Interviewer: The site on this target, a halobacterial protein with a high-potential iron-sulfur family domain, is mostly loop, with hydrophobic side chains scattered among serines and charges. How does a nanobody grip such a mixed surface?

Target: MAAGPSRPRRPRRRRSRRVRPGAVPEAYATATSLDGTQRNPDSLSSQEAVSYQDEPSEGRQCSTCRYYIEDKNGDGVGACAIVAGEIAPEGYCVSYVEYEG

Starting nanobody: AVQLQASGGGFVQPGGSLRLSCAASGFNVEYWNMGWFRQAPGKEREFVSAIMVIDGSTYYADSVKGRFTISRDNSKNTVYLQMNSLRAEDTATYYCAAGPPIRDDYDDEGAYMYWGQGTQVTVSS

A model of the two together, with the target as the first chain:
């Protein structure tokens, strides 16, 4: 089991590193999101265009979004199939659609 | 930077046709709700048509149903409004708009985040 305590106090500790809004590690370049959307690096919205933030909004966050690509390199951040740059799992943007898979 | 560029307006006789285009840059139209609104001089801007992300459905104001068709070409990042059987009351500036896919209030201007400059359609004898 993960060694972290299952207490809500951990999110305020800022354990995740800052996301980079530019290029992603190669593992994400054409990776597939939770709903099966394949990332196309030539067809992405900027984080600014979608008002990306690294905090949830009204209980919605990237880790539950259909376009989320889970952490592939162990550093606690992921990516998005339709938005450029690294994406925090607790982040949010206006293109959010809940994954119901 | 996000931009929406509406074009294709012009002068046309009643009963004629026009196709409006809305070319987007800075984002992918496939993942945004896209809408058309219009405003005649001295009137409030009103809903015309929308194409929605979540279910792919298209919607139309009652006044244009059966005459107008909204469509999307993802390869050109462009949304179209085909307007047939045009009437004098269709005279207006037509605006395209883009909004977040979570909004389902397709006929509310507040559901749209980005707006184009508009293109003039004039229907006159």
């Amino acid at each position: 089991m993960a060694a972290g305590p299952s207490r809500p106090r951990r999110p305020r500790r800022r354990r995740s590193r800052r996301v980079r809004p530019g290029a992603v590690p190669e593992a994400y370049a054409t990776a597939t999101s939770l709903d099966g959307t394949q990332r196309n690096p030539d067809s992405l919205s900027s984080q600014e265009a979608v008002s990306y933030q690294d905090e949830p909004s009204e209980g919605r966050q990237c880790s539950t979004c259909r376009y989320y690509i889970e952490d592939k390199n162990g550093d606690g951040v992921g990516a998005c199939a339709i938005v450029a740059g690294e994406i925090a799992p607790e982040g949010y943007c206006v293109s959010y659609v809940e994954y119901e898979g | 930077a996000v931009q929406l560029q509406a074009s294709g307006g012009g002068f046309v006789q009643p009963g004629g046709s026009l196709r409006l285009s809305c070319a987007a840059s800075g984002f992918n139209v496939e993942y945004w709700n896209m809408g058309w609104f219009r405003q005649a001089p001295g009137k409030e801007r009103e809903f015309v048509s929308a194409i929605m992300v979540i279910d792919g459905s298209t919607y139309y104001a009652d006044s244009v149903k059966g005459r107008f068709t909204i469509s999307r070409d993802n390869s050109k990042n462009t949304v179209y409004l085909q307007m047939n059987s045009l009437r004098a009351e269709d005279t207006a500036t037509y605006y395209c708009a883009a909004g977040p896919p979570i909004r389902d209030d397709y006929d509310d201007e507040g559901a749209y985040m980005y707006w184009g400059q508009g293109t003039q359609v004039t229907v006159s004898s």

Designer: Every structure and outcome here is a model's prediction, untested by experiment. Numbering is sequential along each chain. Each trial alters the template, the best binder so far.

Interviewer: Binder P101, in CDR3, rests against target S95 and V97. How does P101K affect recognition?

Designer: Predicted recognition suffers, and no reliable binding arrangement emerges. A flexible, charged lysine probably replaces the compact ring poorly.

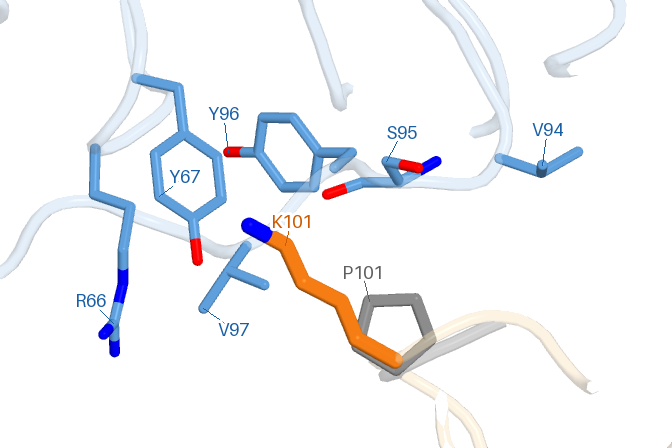
P101K overlaid on the template's pose, with the old side chain gray, the new orange, and target residues, including S95 and V97, blue. Only one of the repeated predictions is pictured each time, with dashes for its possible hydrogen bonds; the text counts only contacts that most of the models share.

Interviewer: Neighbouring P100 touches target V94. Would P100F bind better or worse?

Designer: Worse, by prediction, with the binder's placement uncertain. Phenylalanine may be too bulky, or the loop may need proline's rigidity.

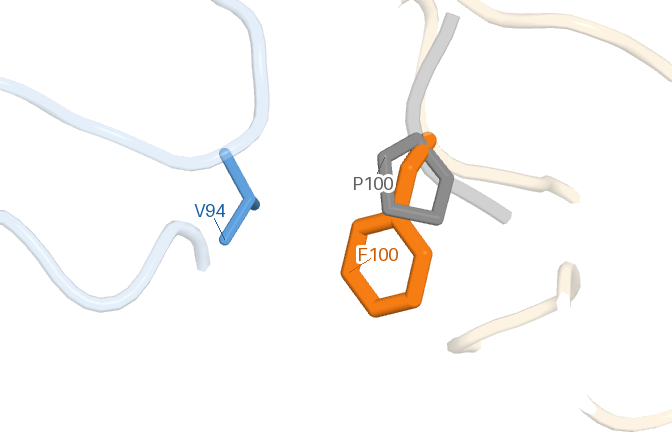
P100F beside target V94.

Interviewer: G26, in CDR1, only grazes target S45, S46 and A49. Briefly, G26R and binding?

Designer: It improves in the model, so this becomes the template. R26 forms a backbone-to-backbone hydrogen bond with target S46, and binder W32 gains contact with target V50. Replacing flexible glycine may steady the loop.

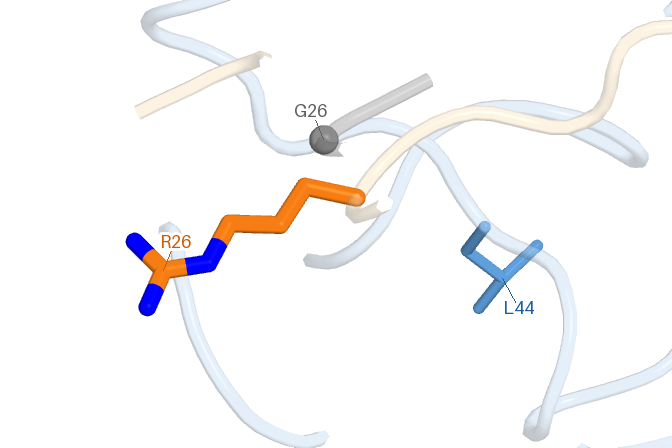
G26R near target L44.

Interviewer: In CDR1, N28 touches target S43, Y31 meets target T37, Y67 and I82, and W32 meets target V50. What does N28P/Y31F/W32F do to recognition?

Designer: It is predicted to suffer. Without a dependable structure, I cannot single out any one substitution.

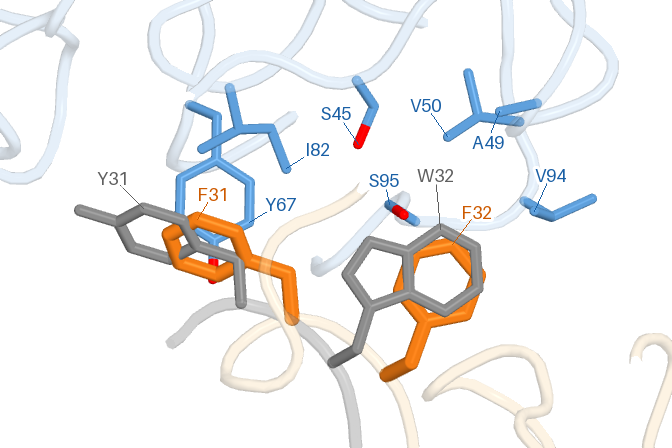
W32F and Y31F with target V50, Y67, I82 and V94.

Interviewer: W32 lies against target V50, P101 against target S95 and V97, and I102 now just brushes target V94 and Y96. Is W32F/P101A/I102E better or worse?

Designer: Better; predicted binding improves, giving a new template. F32 touches target V50 and V94. A101 touches target S95 and shares a backbone hydrogen bond with target V94. E102 forms a salt bridge with target R60 and leans on target Y96. Binder Y31 gains a backbone bond to target S95, while CDR1 loses packing against target T37, S43 and S45. Charge pairing and a better aromatic fit could both contribute.

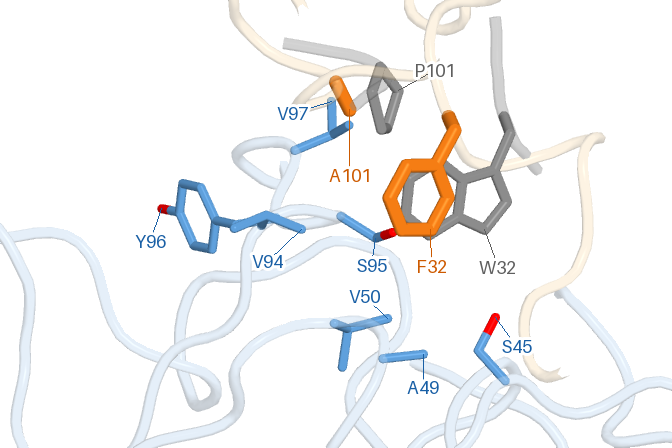
W32F and P101A with target V50, V94, S95 and V97.

Interviewer: A101 has that bond to target V94 and contact with target S95. The reversal, A101P, and binding?

Designer: Modelled binding improves, and proline stays in the template. It touches target S95 and V97 again, although the backbone bonds from binder positions 101 and 31 disappear. Ring packing and rigidity apparently outweigh them, so the previous gain probably comes from W32F, I102E or both.

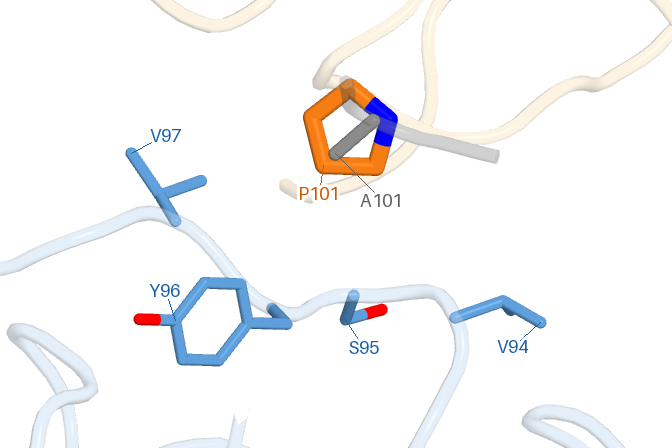
A101P alongside target V94 through V97.

Interviewer: M113, in CDR3, also sits against target V94. How does recognition respond to M113E?

Designer: It suffers badly in the prediction, which finds no convincing complex. Putting a charge against a hydrophobic valine is probably costly.

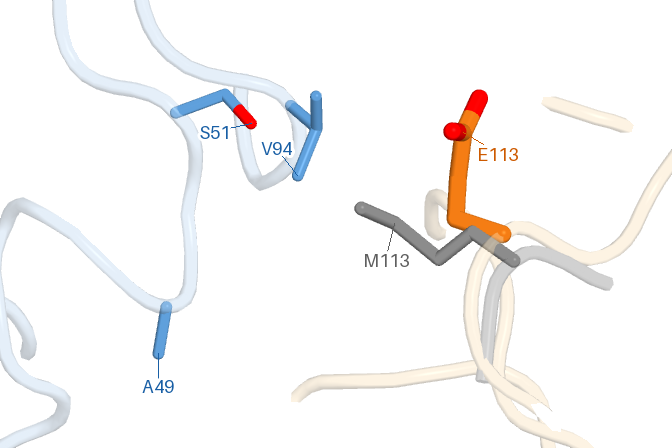
M113E with target A49, S51 and V94.

Interviewer: R26 now hydrogen-bonds to target S46 and forms a salt bridge with target E48. V53, in CDR2, skims target Y67. Y114, in CDR3, touches target A49 and bonds to its backbone. Would you order R26D/V53D/Y114P?

Designer: No, expected binding drops sharply. D26 still bonds to target S46 and touches target A49, but the salt bridge is gone. D53 and P114 make no lasting contact, and binder F32 and M113 leave target V94. Repulsion from target E48 and loss of the tyrosine are both plausible causes.

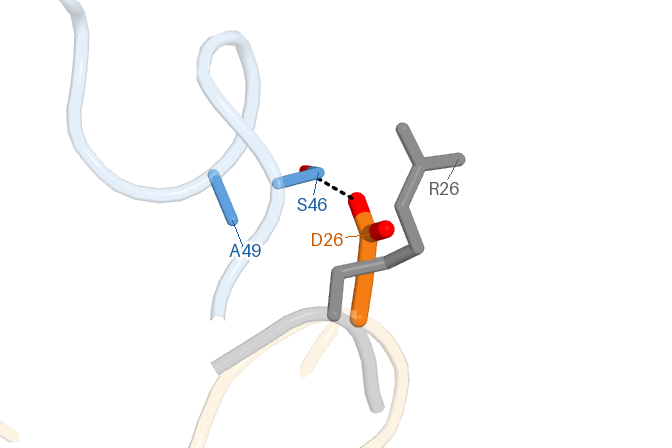
R26D near target S46 and A49, with the template overlaid on the variant's pose.

Interviewer: M52, in CDR2, has no consistent target contact. M52R and binding?

Designer: Computed binding weakens. Arginine finds no partner either, while binder P101 loses target V97 and binder E102 loses target Y96. The effect looks indirect, and the contacts don't reveal its cause.

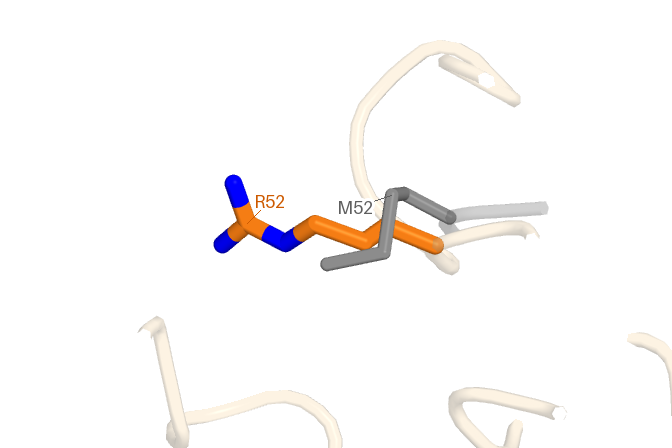
M52R, with no target residue near enough to draw.

Interviewer: F27, in CDR1, lightly touches target S45 and A49. What happens to recognition with F27W?

Designer: Predicted recognition suffers greatly, with no trustworthy placement. The larger ring might distort CDR1.

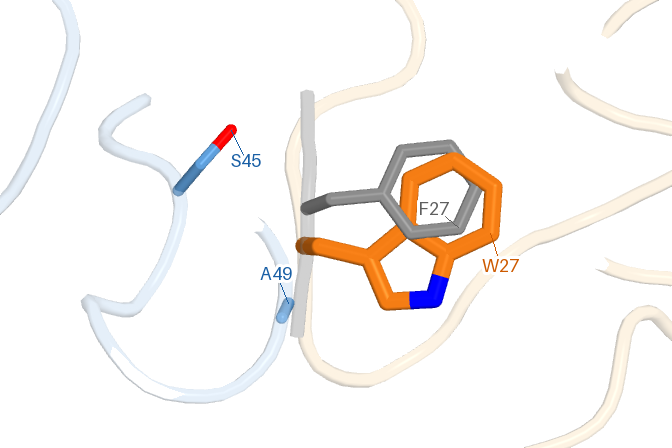
F27W overlaid on the template's pose near target S45 and A49.

Interviewer: N28 now hydrogen-bonds to target S43 and S45, Y31 touches target Y67 and I82, and M113 touches target V94. Does N28P/Y31F/M113L bind better or worse?

Designer: Far worse in the model, and the complex is unresolved. Proline lacks asparagine's side-chain amide and backbone NH, which could matter. N28P/Y31F appears in two losing variants, but neither substitution is tried alone.

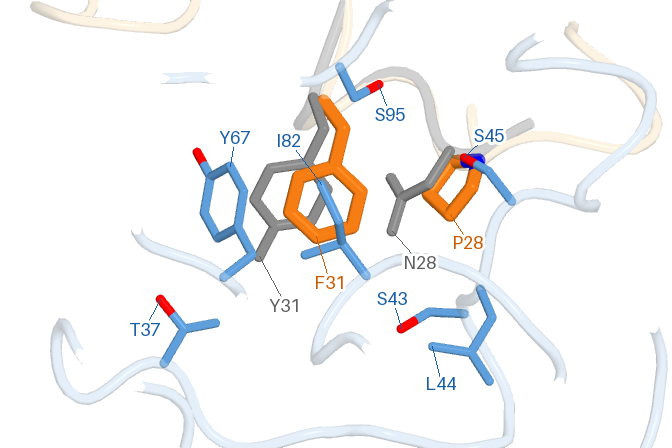
Y31F and N28P overlaid on the template's pose near target S43, S45, Y67 and I82.

Interviewer: Back to P100, against target V94. P100Y and binding?

Designer: A large predicted loss. Tyrosine still touches that valine, so the contacts don't explain it. As with phenylalanine, bulk or lost rigidity may be responsible.

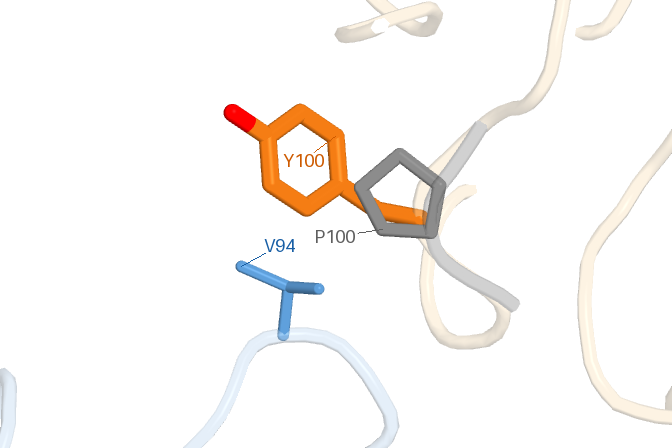
P100Y beside target V94.

Interviewer: Y114 both rests on target A49 and hydrogen-bonds to its backbone. How does Y114I affect recognition?

Designer: Modelled recognition suffers severely. Isoleucine hardly reaches that alanine, and its side chain cannot hydrogen-bond. Both losses probably count.

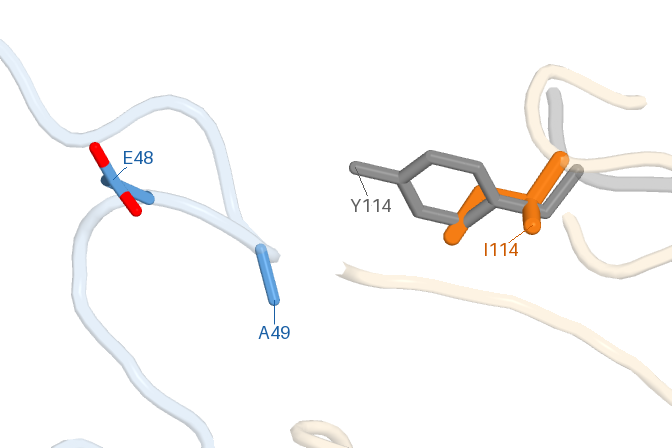
Y114I with target E48 and A49.

Interviewer: And is Y114W, facing the same alanine, better or worse than the template?

Designer: Much worse, as predicted binding goes. Tryptophan keeps the packing but loses the hydrogen bond, suggesting that tyrosine's hydroxyl and shape matter. Binder R26 also loses one bond to target S46, and binder P100 leaves target V94.

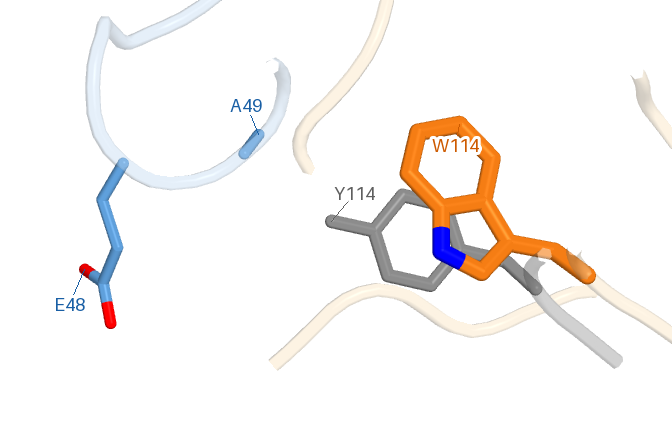
Y114W with target E48 and A49.

Interviewer: Y31 contacts target Y67 and I82, F32 spans target V50 and V94, and E102 engages target R60 and Y96. Y31H/F32G/E102Q and binding?

Designer: It is heavily impaired in the prediction, leaving no credible arrangement. A smaller ring, a missing ring and a neutralised charge could each contribute.

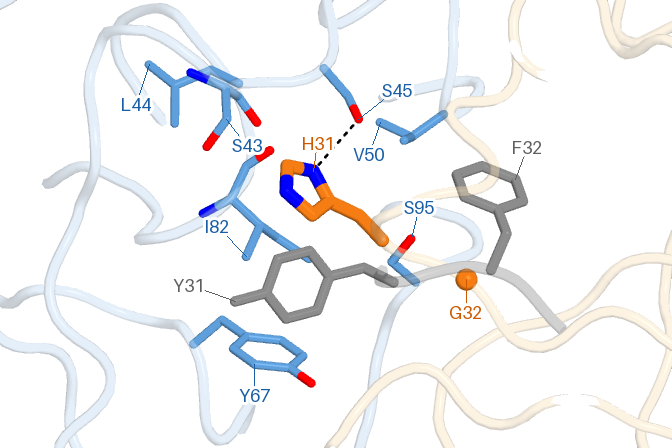
Y31H and F32G with target V50, Y67 and I82.

Interviewer: E102 pairs with target R60 and touches target Y96. What does E102W alone do to recognition?

Designer: Computed recognition falls steeply. Tryptophan lies against target R60 and hydrogen-bonds to target Y92 and the backbone of target V94. These contacts apparently cannot replace the salt bridge.

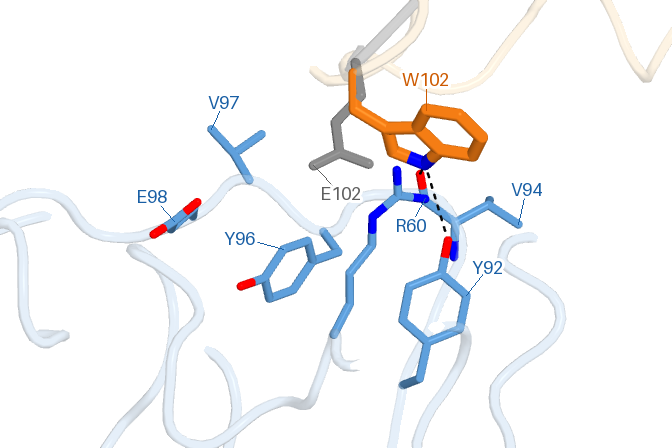
E102W among target R60, Y92, V94 and Y96.

Interviewer: Which design comes out best overall?

Designer: The one carrying G26R/W32F/I102E, predicted to bind far better than the start.

Final nanobody: AVQLQASGGGFVQPGGSLRLSCAASRFNVEYFNMGWFRQAPGKEREFVSAIMVIDGSTYYADSVKGRFTISRDNSKNTVYLQMNSLRAEDTATYYCAAGPPERDDYDDEGAYMYWGQGTQVTVSS

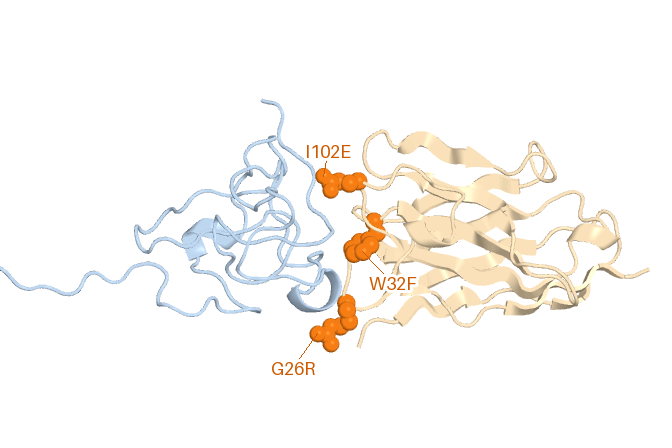
The final complex, with target pale blue, binder pale orange and the G26R/W32F/I102E side chains as orange spheres.

Interviewer: So what does this target want from a binder?

Designer: The predictions favor a hydrophobic centre, with binder F32, P100 and M113 around target V94, binder P101 and I54 against target V97, and binder Y31 on target Y67 and I82. Around it they favor complementary charges: glutamate at binder 102 for target R60, and arginine at binder 26 for target E48. Binder R26 and N28 hydrogen-bond to the target's serine-rich loop, and tyrosine at binder 114 bonds to target A49.

They disfavor bulkier rings at binder 27, 100 and 114, lysine at 101, glutamate at 113, arginine at 52, and trading the salt bridge at 102 for aromatic contact.